# Side-chain substitutions in a minibinder for an S23 ribosomal protein

A protein surface that mixes charged side chains with nonpolar patches poses a chemical problem: a binder must cover the greasy parts while compensating every polar group it takes away from water. Here the surface belongs to an S23 ribosomal protein from candidate-phyla bacteria, possibly a single domain of it, and the binder is a helical protein of 93 residues. Every structure and outcome below is a computed prediction, and none comes from an assay.

Target sequence: MFDFEQFPVYQKSEHYYAQALKILSNPKIDKNLKDQLKRASLSIVLNIAEGAGKYAKNDKKNFYVISKGSVNECVAILRILKIEGLIAEESFKVCYDLLLEIAKMLSGLINSMIQGDNRK

Starting binder: MEKIRRLLRKYKELLEEVEEFLEEVEEEGVEIDEEEKHQIDNIYEQYDQAVYYLEDSLDDEKGERIYYEYKKLLVKIKEHLEELKEEIKRRRR

The two are predicted to dock like this:
Amino acid sequence: MFDFEQFPVYQKSEHYYAQALKILSNPKIDKNLKDQLKRASLSIVLNIAEGAGKYAKNDKKNFYVISKGSVNECVAILRILKIEGLIAEESFKVCYDLLLEIAKMLSGLINSMIQGDNRK
Amino acid sequence: MEKIRRLLRKYKELLEEVEEFLEEVEEEGVEIDEEEKHQIDNIYEQYDQAVYYLEDSLDDEKGERIYYEYKKLLVKIKEHLEELKEEIKRRRR
């Protein structure tokens, strides 16, 4: 098992991705919006994994920052889908809570890259 | 809330264990290669993320779920540290 597979933020990002796929199965959602949500959701997962594999802390931070940006993008798209009546309130709440937790965890990782430069 | 505070103390004990090991390695003159440094950095990274998140969650109703998630993580980090210690000790000759 790779190191990043044990990270709570990685596991939670996969959990979110699984929830996003359920939403993407709705045929009433515009194809372009589906593609945007899928790309943003996958970007969260892949940038966590890539950041974990980098040796330089600044490189790690950059990938975690990109992942956090993708969290915001997912939230924005999900809010649009809610406005359009294309996702249930319960589904929105589940995804939103997961994304909020992921964002908090990413903030911790980003902060670690800034503070950890002073450790031996 | 009480469980999370105890878990935070256990994470801090893990950090002390890592630092004691690194001091021991330095005193013995054993060099740590780049892959081993990367693995040690990953342990610090997981420690920092865990402490950051647990401190932010002290007043959260979700404390029971968070506690078990991070207790499980602590066990896995300790297992990883032990494997790394064994690897470094094998190579020191």
């Amino acid at each position: 098992m790779f190191d990043f597979e044990q990270f709570p933020v990685y596991q939670k990002s996969e959990h979110y991705y699984a929830q996003a796929l359920k939403i993407l199965s709705n045929p009433k959602i515009d194809k372009n919006l589906k593609d945007q949500l899928k790309r943003a959701s996958l970007s969260i997962v892949l940038n966590i994994a890539e950041g974990a594999g980098k040796y330089a802390k600044n490189d790690k931070k950059n990938f975690y920052v990109i992942s956090k940006g993708s969290v915001n993008e997912c939230v924005a798209i999900l809010r649009i889908l809610k406005i359009e009546g294309l996702i249930a309130e319960e589904s929105f709440k589940v995804c939103y809570d997961l994304l909020l937790e992921i964002a908090k965890m990413l903030s911790g990782l980003i902060n670690s890259m800034i503070q950890g430069d002073n450790r031996k | 809330m009480e469980k999370i505070r105890r878990l935070l103390r256990k994470y801090k004990e893990l950090l002390e264990e890592v630092e004691e090991f690194l001091e021991e390695v330095e005193e013995e003159g054993v060099e740590i290669d780049e892959e081993e440094k990367h693995q040690i950095d990953n342990i610090y990274e997981q420690y920092d993320q865990a402490v950051y998140y647990l401190e932010d969650s002290l007043d959260d109703e979700k404390g029971e779920r968070i506690y078990y998630e991070y207790k499980k993580l602590l066990v896995k980090i300790k297992e990883h540290l032990e494997e790394l210690k064994e690897e470094i000790k094998r190579r020191r000759r």

Each mutant is made from, and compared with, the best design so far, called the incumbent. Substitutions always refer to the binder. The first incumbent is the starting design, which cannot be placed reliably on the target, so its residues have no known partners.

## Helix 2, helix 3 and the connecting loop

The mutant p.Tyr53Phe/p.Glu69Arg removes a hydroxyl from helix 2 and reverses a charge on helix 3. Would it bind more weakly than the incumbent, or more strongly?

More weakly, the prediction says. Its placement is also uncertain, so no contact explains the loss.

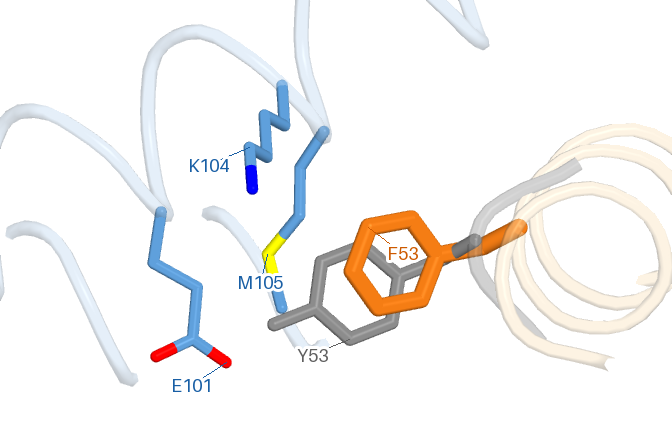
The p.Tyr53Phe site, with the old side chain in gray, the new one in orange, and target Glu101, Lys104 and Met105 in blue. These views use one predicted model apiece and draw its polar contacts as dashes; the text counts only contacts that most of the models share.

True or false: with p.Glu45Arg/p.Lys76Arg, which puts an arginine on each of helices 2 and 3, the binder no longer binds as well as the incumbent.

True; it is predicted to bind less well. The added positive charge brings no dependable binding mode, and the two substitutions cannot be judged separately.

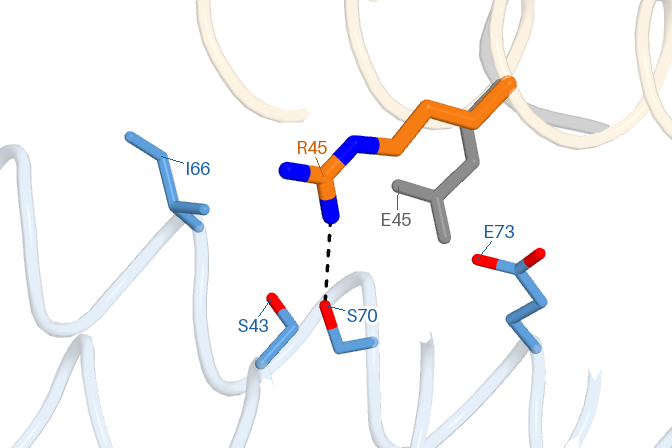
The p.Glu45Arg site with target Ser43, Ile66, Ser70 and Glu73, the old binder overlaid on the new pose.

Is p.Gln46Leu/p.Lys62Asn, which makes helix 2 greasier and removes a charge from the following loop, a gain or a loss for binding?

Seemingly neither; the prediction is a wash. The complex remains ill defined, and the incumbent stays.

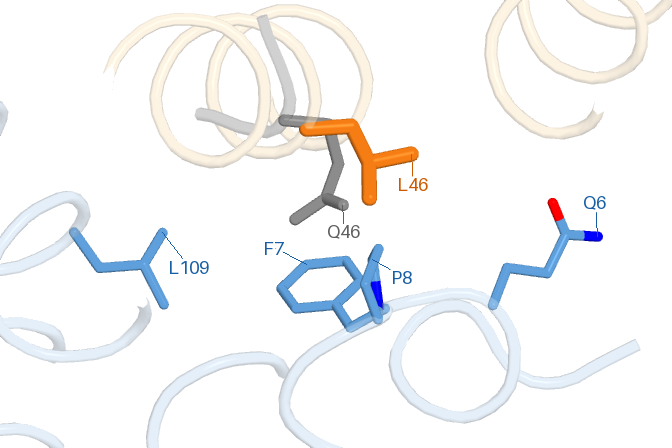
The p.Gln46Leu site with target Gln6, Phe7, Pro8 and Leu109.

Would p.Glu69Leu, a lone exchange of acid for hydrocarbon on helix 3, weaken binding or strengthen it?

Most likely weaken it, by the model. This suggests that the glutamate is useful, though without a trustworthy pose its role cannot be read.

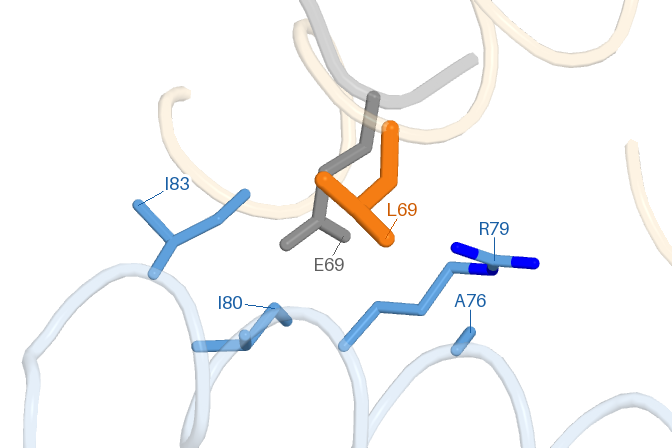
The p.Glu69Leu site with target Ala76, Arg79, Ile80 and Ile83, the old binder overlaid on the new pose.

True or false: p.Glu35Phe/p.Tyr53His, which adds one ring to helix 2 and shrinks another, leaves the binder worse off.

True; computed binding is weaker. The pose is still unresolved. Both mutants lacking Tyr53 have lost ground, but each carries a second substitution.

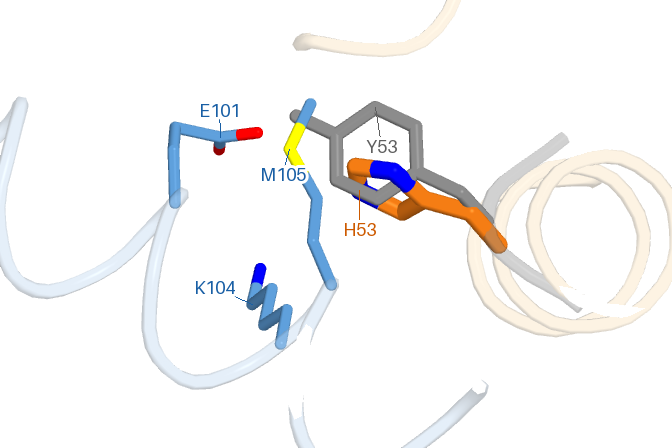
The p.Tyr53His site with target Glu101, Lys104 and Met105.

The mutant p.Gln49Glu/p.Asp56Phe adds an acid midway along helix 2 and replaces another with a ring near its end. In your view, is that a gain or a loss?

A predicted loss. Again there are no reliable contacts to account for it.

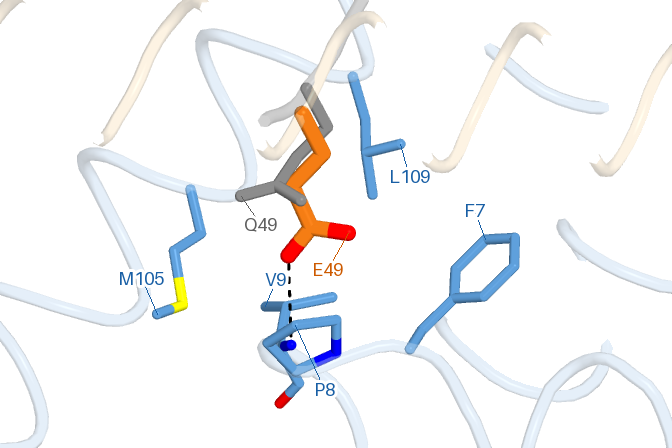
The p.Gln49Glu site with target Phe7, Pro8, Val9, Met105 and Leu109.

Would p.Leu73Phe, which replaces a branched side chain on helix 3 with an aromatic one, bind more weakly or more strongly?

Far more strongly, according to the prediction, and it becomes the incumbent. The binder now settles into a definite pose, with Phe73 lying against target Gln6, Phe7 and Pro8. Leucine is already nonpolar, so shape is the likely reason: a broad, flat ring can cover a phenylalanine and a proline more fully.

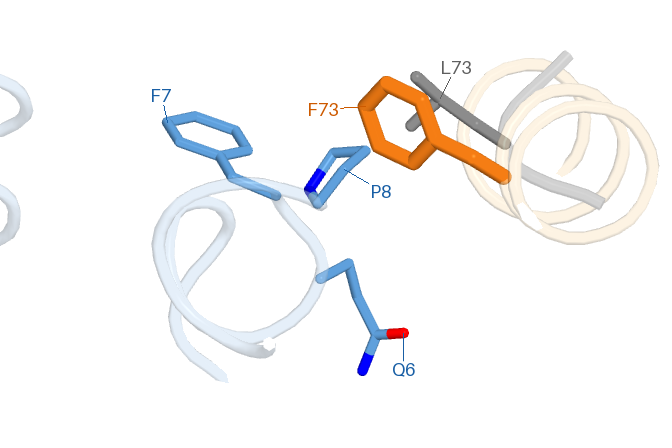
The p.Leu73Phe site with target Gln6, Phe7 and Pro8.

In this incumbent, binder Glu69 forms a salt bridge with target Lys12 while sitting near the like charge of target Glu101, and binder Lys76 only grazes target Gln6. True or false: p.Glu69Leu/p.Lys76Trp no longer binds as well.

True; it is expected to bind less well. Leu69 reaches target Pro8, Trp76 covers target Asp3, Gln6 and Phe7, and binder His80 takes over from Asn42 in hydrogen bonding to that aspartate. The salt bridge is gone, however, as are binder Tyr53's hydrogen bond to target Glu101 and binder Tyr52's contact with target Ser107. Since p.Glu69Leu also lost ground alone, it is the likelier culprit.

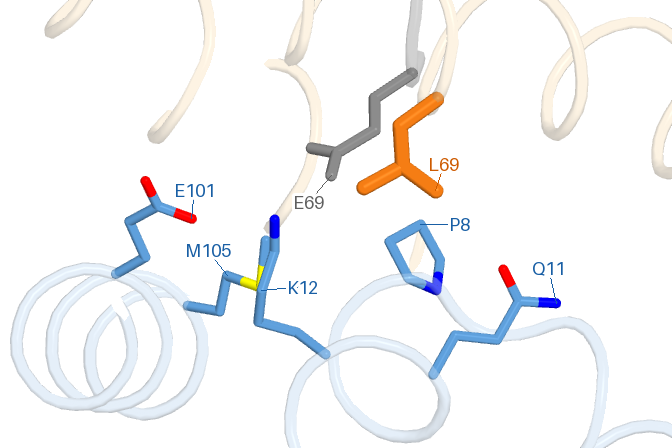
The p.Glu69Leu site with target Pro8, Gln11, Lys12, Glu101 and Met105.

## Along helix 2 and its neighbors

Binder Tyr44 rests against target Arg119, while binder Lys76 still just brushes target Gln6. Is p.Tyr44Lys/p.Lys76Trp a gain or a loss?

Apparently a wash in the model, so neither substitution is kept. Trp76 again covers target Asp3, Gln6 and Phe7, with binder His80 replacing Asn42 as the aspartate's partner. Lys44 leaves the arginine and only skims target Ser112. The effects may cancel, or both may be small.

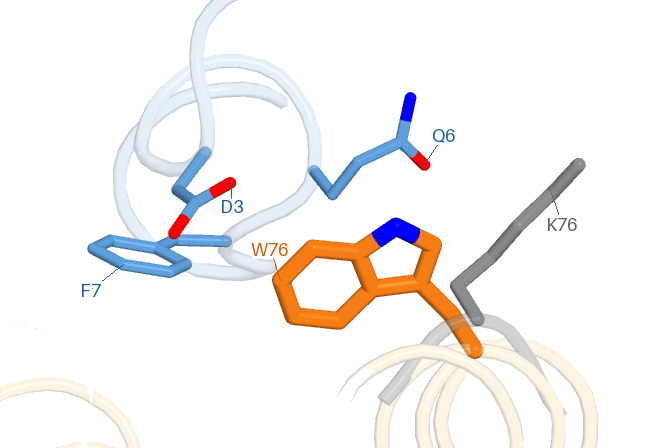
The p.Lys76Trp site with target Asp3, Gln6 and Phe7.

Binder Glu34 leans on target Tyr55, and binder Tyr52 lies over target Ser107 and Gly108. Would p.Glu34Gln/p.Tyr52Ile bind more weakly or more strongly?

Far more weakly, by prediction, and the defined pose disappears. Serine and glycine leave a shallow stretch of helix that a flat ring plausibly covers better than a short, branched isoleucine. The lost charge at position 34 may also contribute.

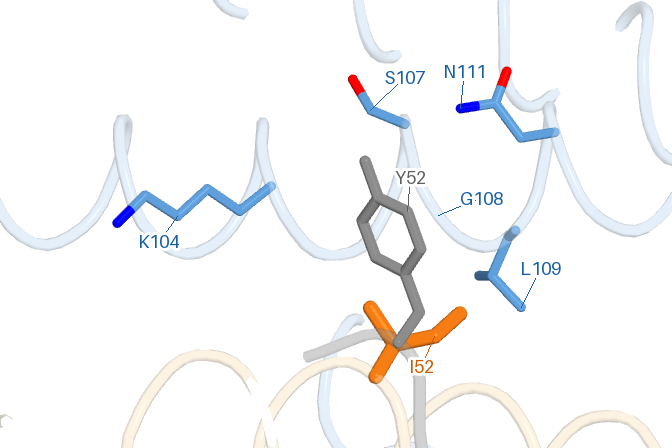
The p.Tyr52Ile site with target Lys104, Ser107, Gly108, Leu109 and Asn111.

True or false: p.Tyr44Lys alone, replacing the ring that rests on target Arg119, makes binding worse.

False; it is predicted to bind about as well, and the incumbent stays. Lys44 finds no lasting partner, so the tyrosine's contact seems to be worth little in this design. By implication, Trp76 added little when paired with it.

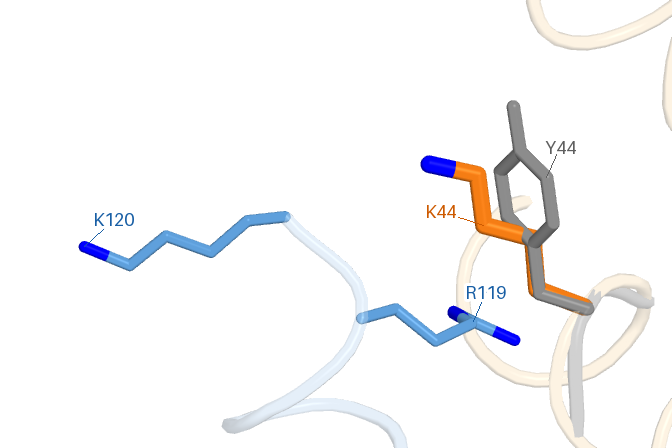
The p.Tyr44Lys site with target Arg119 and Lys120.

Binder Asp48 touches and hydrogen bonds to target Ser112 and forms a salt bridge with target Arg119, while binder Gln49 sits against target Met105 and Leu109. Would you call p.Asp48Tyr/p.Gln49Met a gain or a loss?

A predicted gain, and both substitutions pass into the new incumbent. Tyr48 spreads over target Asn111, Ser112 and Gln115. Met49 keeps the glutamine's neighbors and adds target Pro8 and Gly108, a nonpolar setting that should suit a flexible thioether better than an amide.

Elsewhere, binder Glu45 leaves target Tyr64 and lies closer against Lys60, binder Asp56 comes against target Lys104, and binder Asn42 loses its hydrogen bond to target Asp3. Broader coverage seems to outweigh the polar bonds given up, though the credit belongs to the pair.

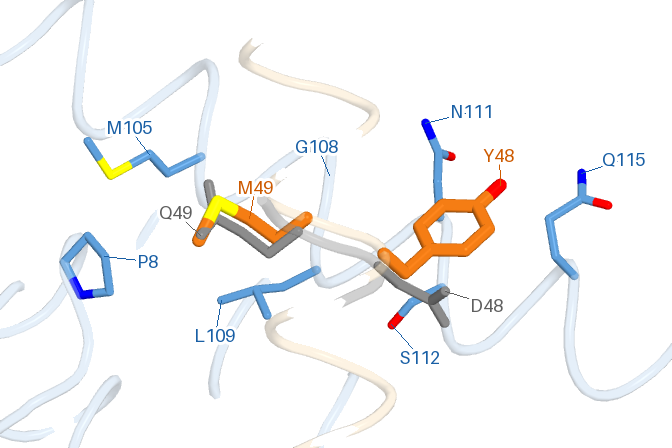
The p.Asp48Tyr/p.Gln49Met sites with target Pro8, Met105, Gly108, Leu109, Asn111, Ser112 and Gln115.

Binder Glu45 now touches target Lys60 and Met113, forming a salt bridge with the lysine, and binder Met49 occupies the patch of target Pro8, Met105, Gly108 and Leu109. Would p.Glu45Gly/p.Met49Tyr weaken binding or strengthen it?

It is expected to weaken it greatly, and the binder can no longer be placed with confidence. Glycine removes the charge pair and tends to loosen a helix, while tyrosine may be too bulky and rigid for the methionine's space. Either could be responsible.

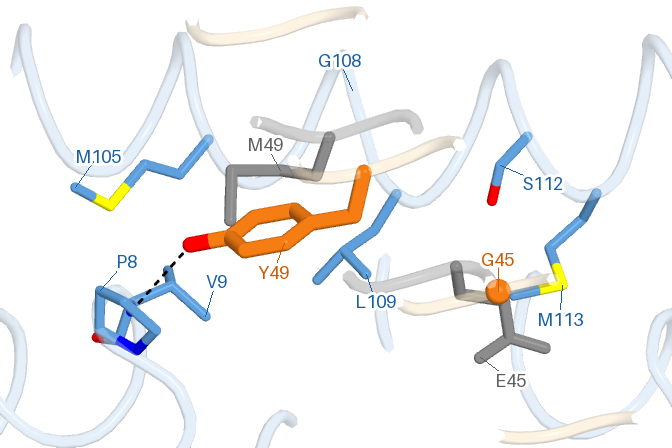
The p.Glu45Gly/p.Met49Tyr sites with target Pro8, Val9, Met105, Gly108, Leu109, Ser112 and Met113.

Binder Val51, on helix 2, has no persistent contact with the target. True or false: p.Val51Lys leaves the binder binding less well.

True; predicted binding is much weaker, and the pose is lost. Interface contacts do not explain this. The valine may face the binder's own core, where a charge could disturb the bundle that presents its neighbors Tyr48 and Tyr52.

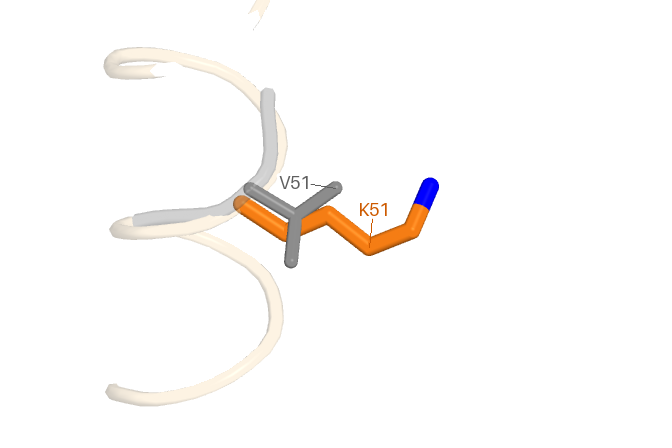
The p.Val51Lys site, with no target residue close enough to be drawn.

Binder Tyr53 hydrogen bonds to target Glu101 and lies on target Lys104 and Met105. Binder Arg65, on helix 3, forms a salt bridge with the same glutamate, though it is near target Lys12. Is p.Tyr53Glu/p.Arg65Val a gain or a loss?

A large loss in the model, with no reliable pose left. Target Glu101 would lose both partners and face a new negative charge, and the ring covering target Met105 would be gone. That is a plausible cause, but it does not separate the two substitutions.

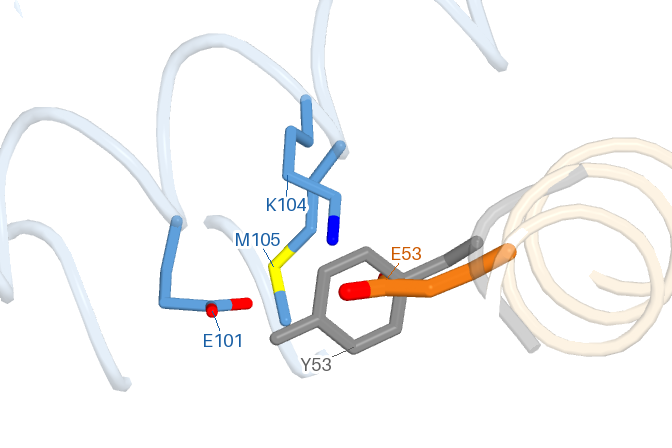
The p.Tyr53Glu site with target Glu101, Lys104 and Met105.

## The rim of the interface

Binder Lys76 still makes only glancing contact with target Gln6, and binder Arg92, at the end of helix 3, has no steady partner. Would p.Lys76Trp/p.Arg92Thr bind more weakly or more strongly?

More strongly, the prediction says, and both are carried forward. Trp76 covers target Asp3, Gln6 and Phe7, extending the aromatic surface begun by Phe73. Binder His80 touches and hydrogen bonds to target Asp3, and binder Glu45 regains its hydrogen bond to target Tyr64, while binder His38 loses one to the backbone of target Lys54.

Thr92 makes no lasting contact, so the tryptophan is the more obvious explanation. Yet it brought no net gain in earlier pairings and is never tested alone, so the threonine or the changed background may matter.

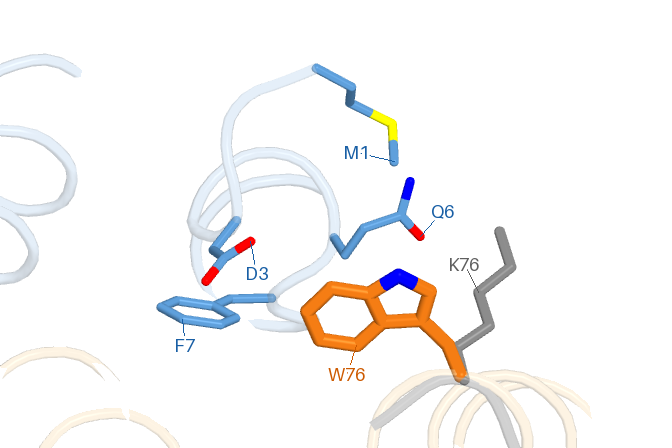
The p.Lys76Trp site with target Met1, Asp3, Gln6 and Phe7.

In the present incumbent, binder Tyr44 hydrogen bonds to target Arg119. True or false: with p.Tyr44Lys, this binder no longer binds as well.

True; computed binding falls. Lys44 again has no steady partner, and binder Tyr48 slips off target Asn111 and Gln115, although binder His38 recovers its bond to the backbone of target Lys54. The same substitution was neutral earlier. Tyr44 may matter more now that Asp48 no longer engages the arginine and Tyr48 needs holding in place.

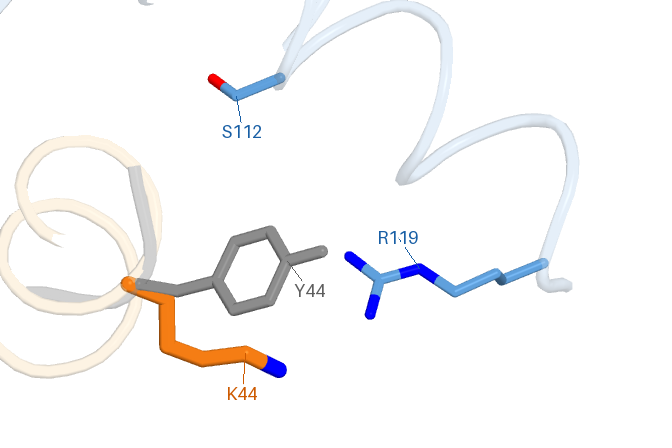
The p.Tyr44Lys site with target Ser112 and Arg119.

Binder His80 lies against target Asp3 and hydrogen bonds to it. Would you judge p.His80Lys a gain or a loss?

Seemingly a loss, going by the model. Lys80 keeps the contact and forms a salt bridge with the aspartate, and binder His38 regains its bond to the backbone of target Lys54, so the contacts offer no clear explanation. An exposed charge pair on a flexible side chain may be worth less than a hydrogen bond from a compact ring.

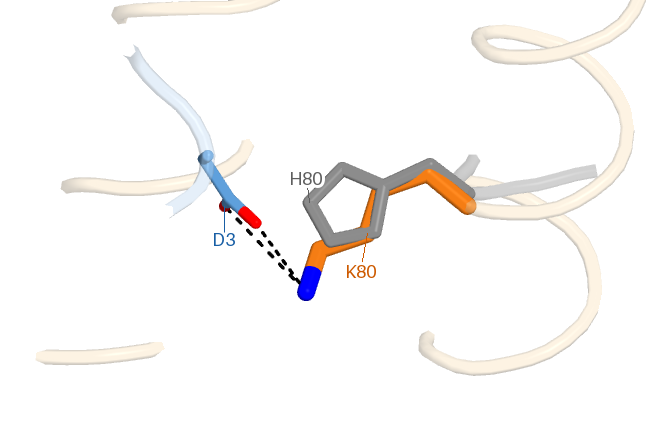
The p.His80Lys site with target Asp3.

Binder Asp56, near the end of helix 2, rests against target Lys104 in a salt bridge. Would p.Asp56His weaken binding or strengthen it?

Probably neither; the two are predicted to be roughly equal, and the incumbent stays. His56 only brushes the lysine, which suggests that this peripheral salt bridge contributes little.

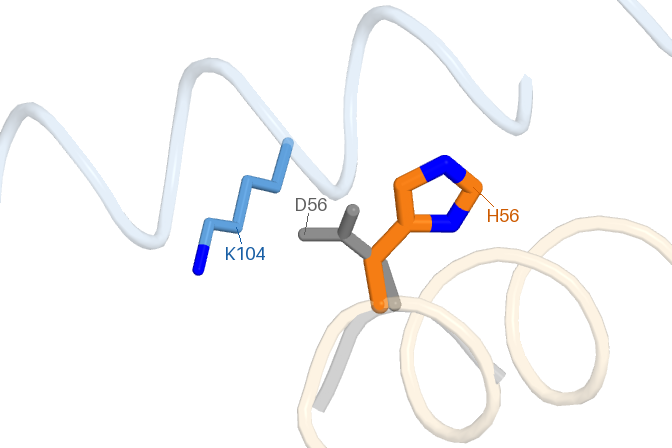
The p.Asp56His site with target Lys104.

## The whole interface

The best design overall carries p.Asp48Tyr/p.Gln49Met/p.Leu73Phe/p.Lys76Trp/p.Arg92Thr. It has a confidently modelled interface and is predicted to bind far better than the start.

Final binder: MEKIRRLLRKYKELLEEVEEFLEEVEEEGVEIDEEEKHQIDNIYEQYYMAVYYLEDSLDDEKGERIYYEYKKFLVWIKEHLEELKEEIKRRTR

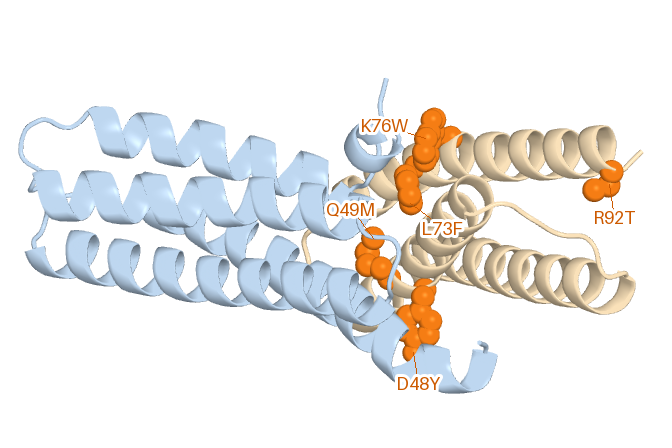
The final complex, with the target in pale blue, the binder in pale orange, and side chains that differ from the start as orange spheres.

The predictions favor aromatic cover for target Gln6, Phe7 and Pro8. Phenylalanine at binder position 73 is the best-supported feature, with Trp76 beside it on weaker evidence and histidine preferred to lysine at 80, opposite target Asp3. Along the target helix from Lys104 to Gln115, they favor a flexible nonpolar side chain such as methionine at binder position 49, flanked by tyrosines at 48, 52 and 53, although these positions were changed only in paired substitutions.

Around this center, the favored design keeps matched polar partners: binder Glu45 for target Lys60 and Tyr64, binder Arg65 and Tyr53 for target Glu101, binder Glu69 for target Lys12, and binder Tyr44 for target Arg119. Position 56 tolerates histidine. The predictions disfavor lysine at 51, leucine at 69 and, once the rest is in place, lysine at 44. With less certainty, they also count against glycine at 45, a bulky ring or an acid at 49, and giving up the tyrosine at 52 or 53.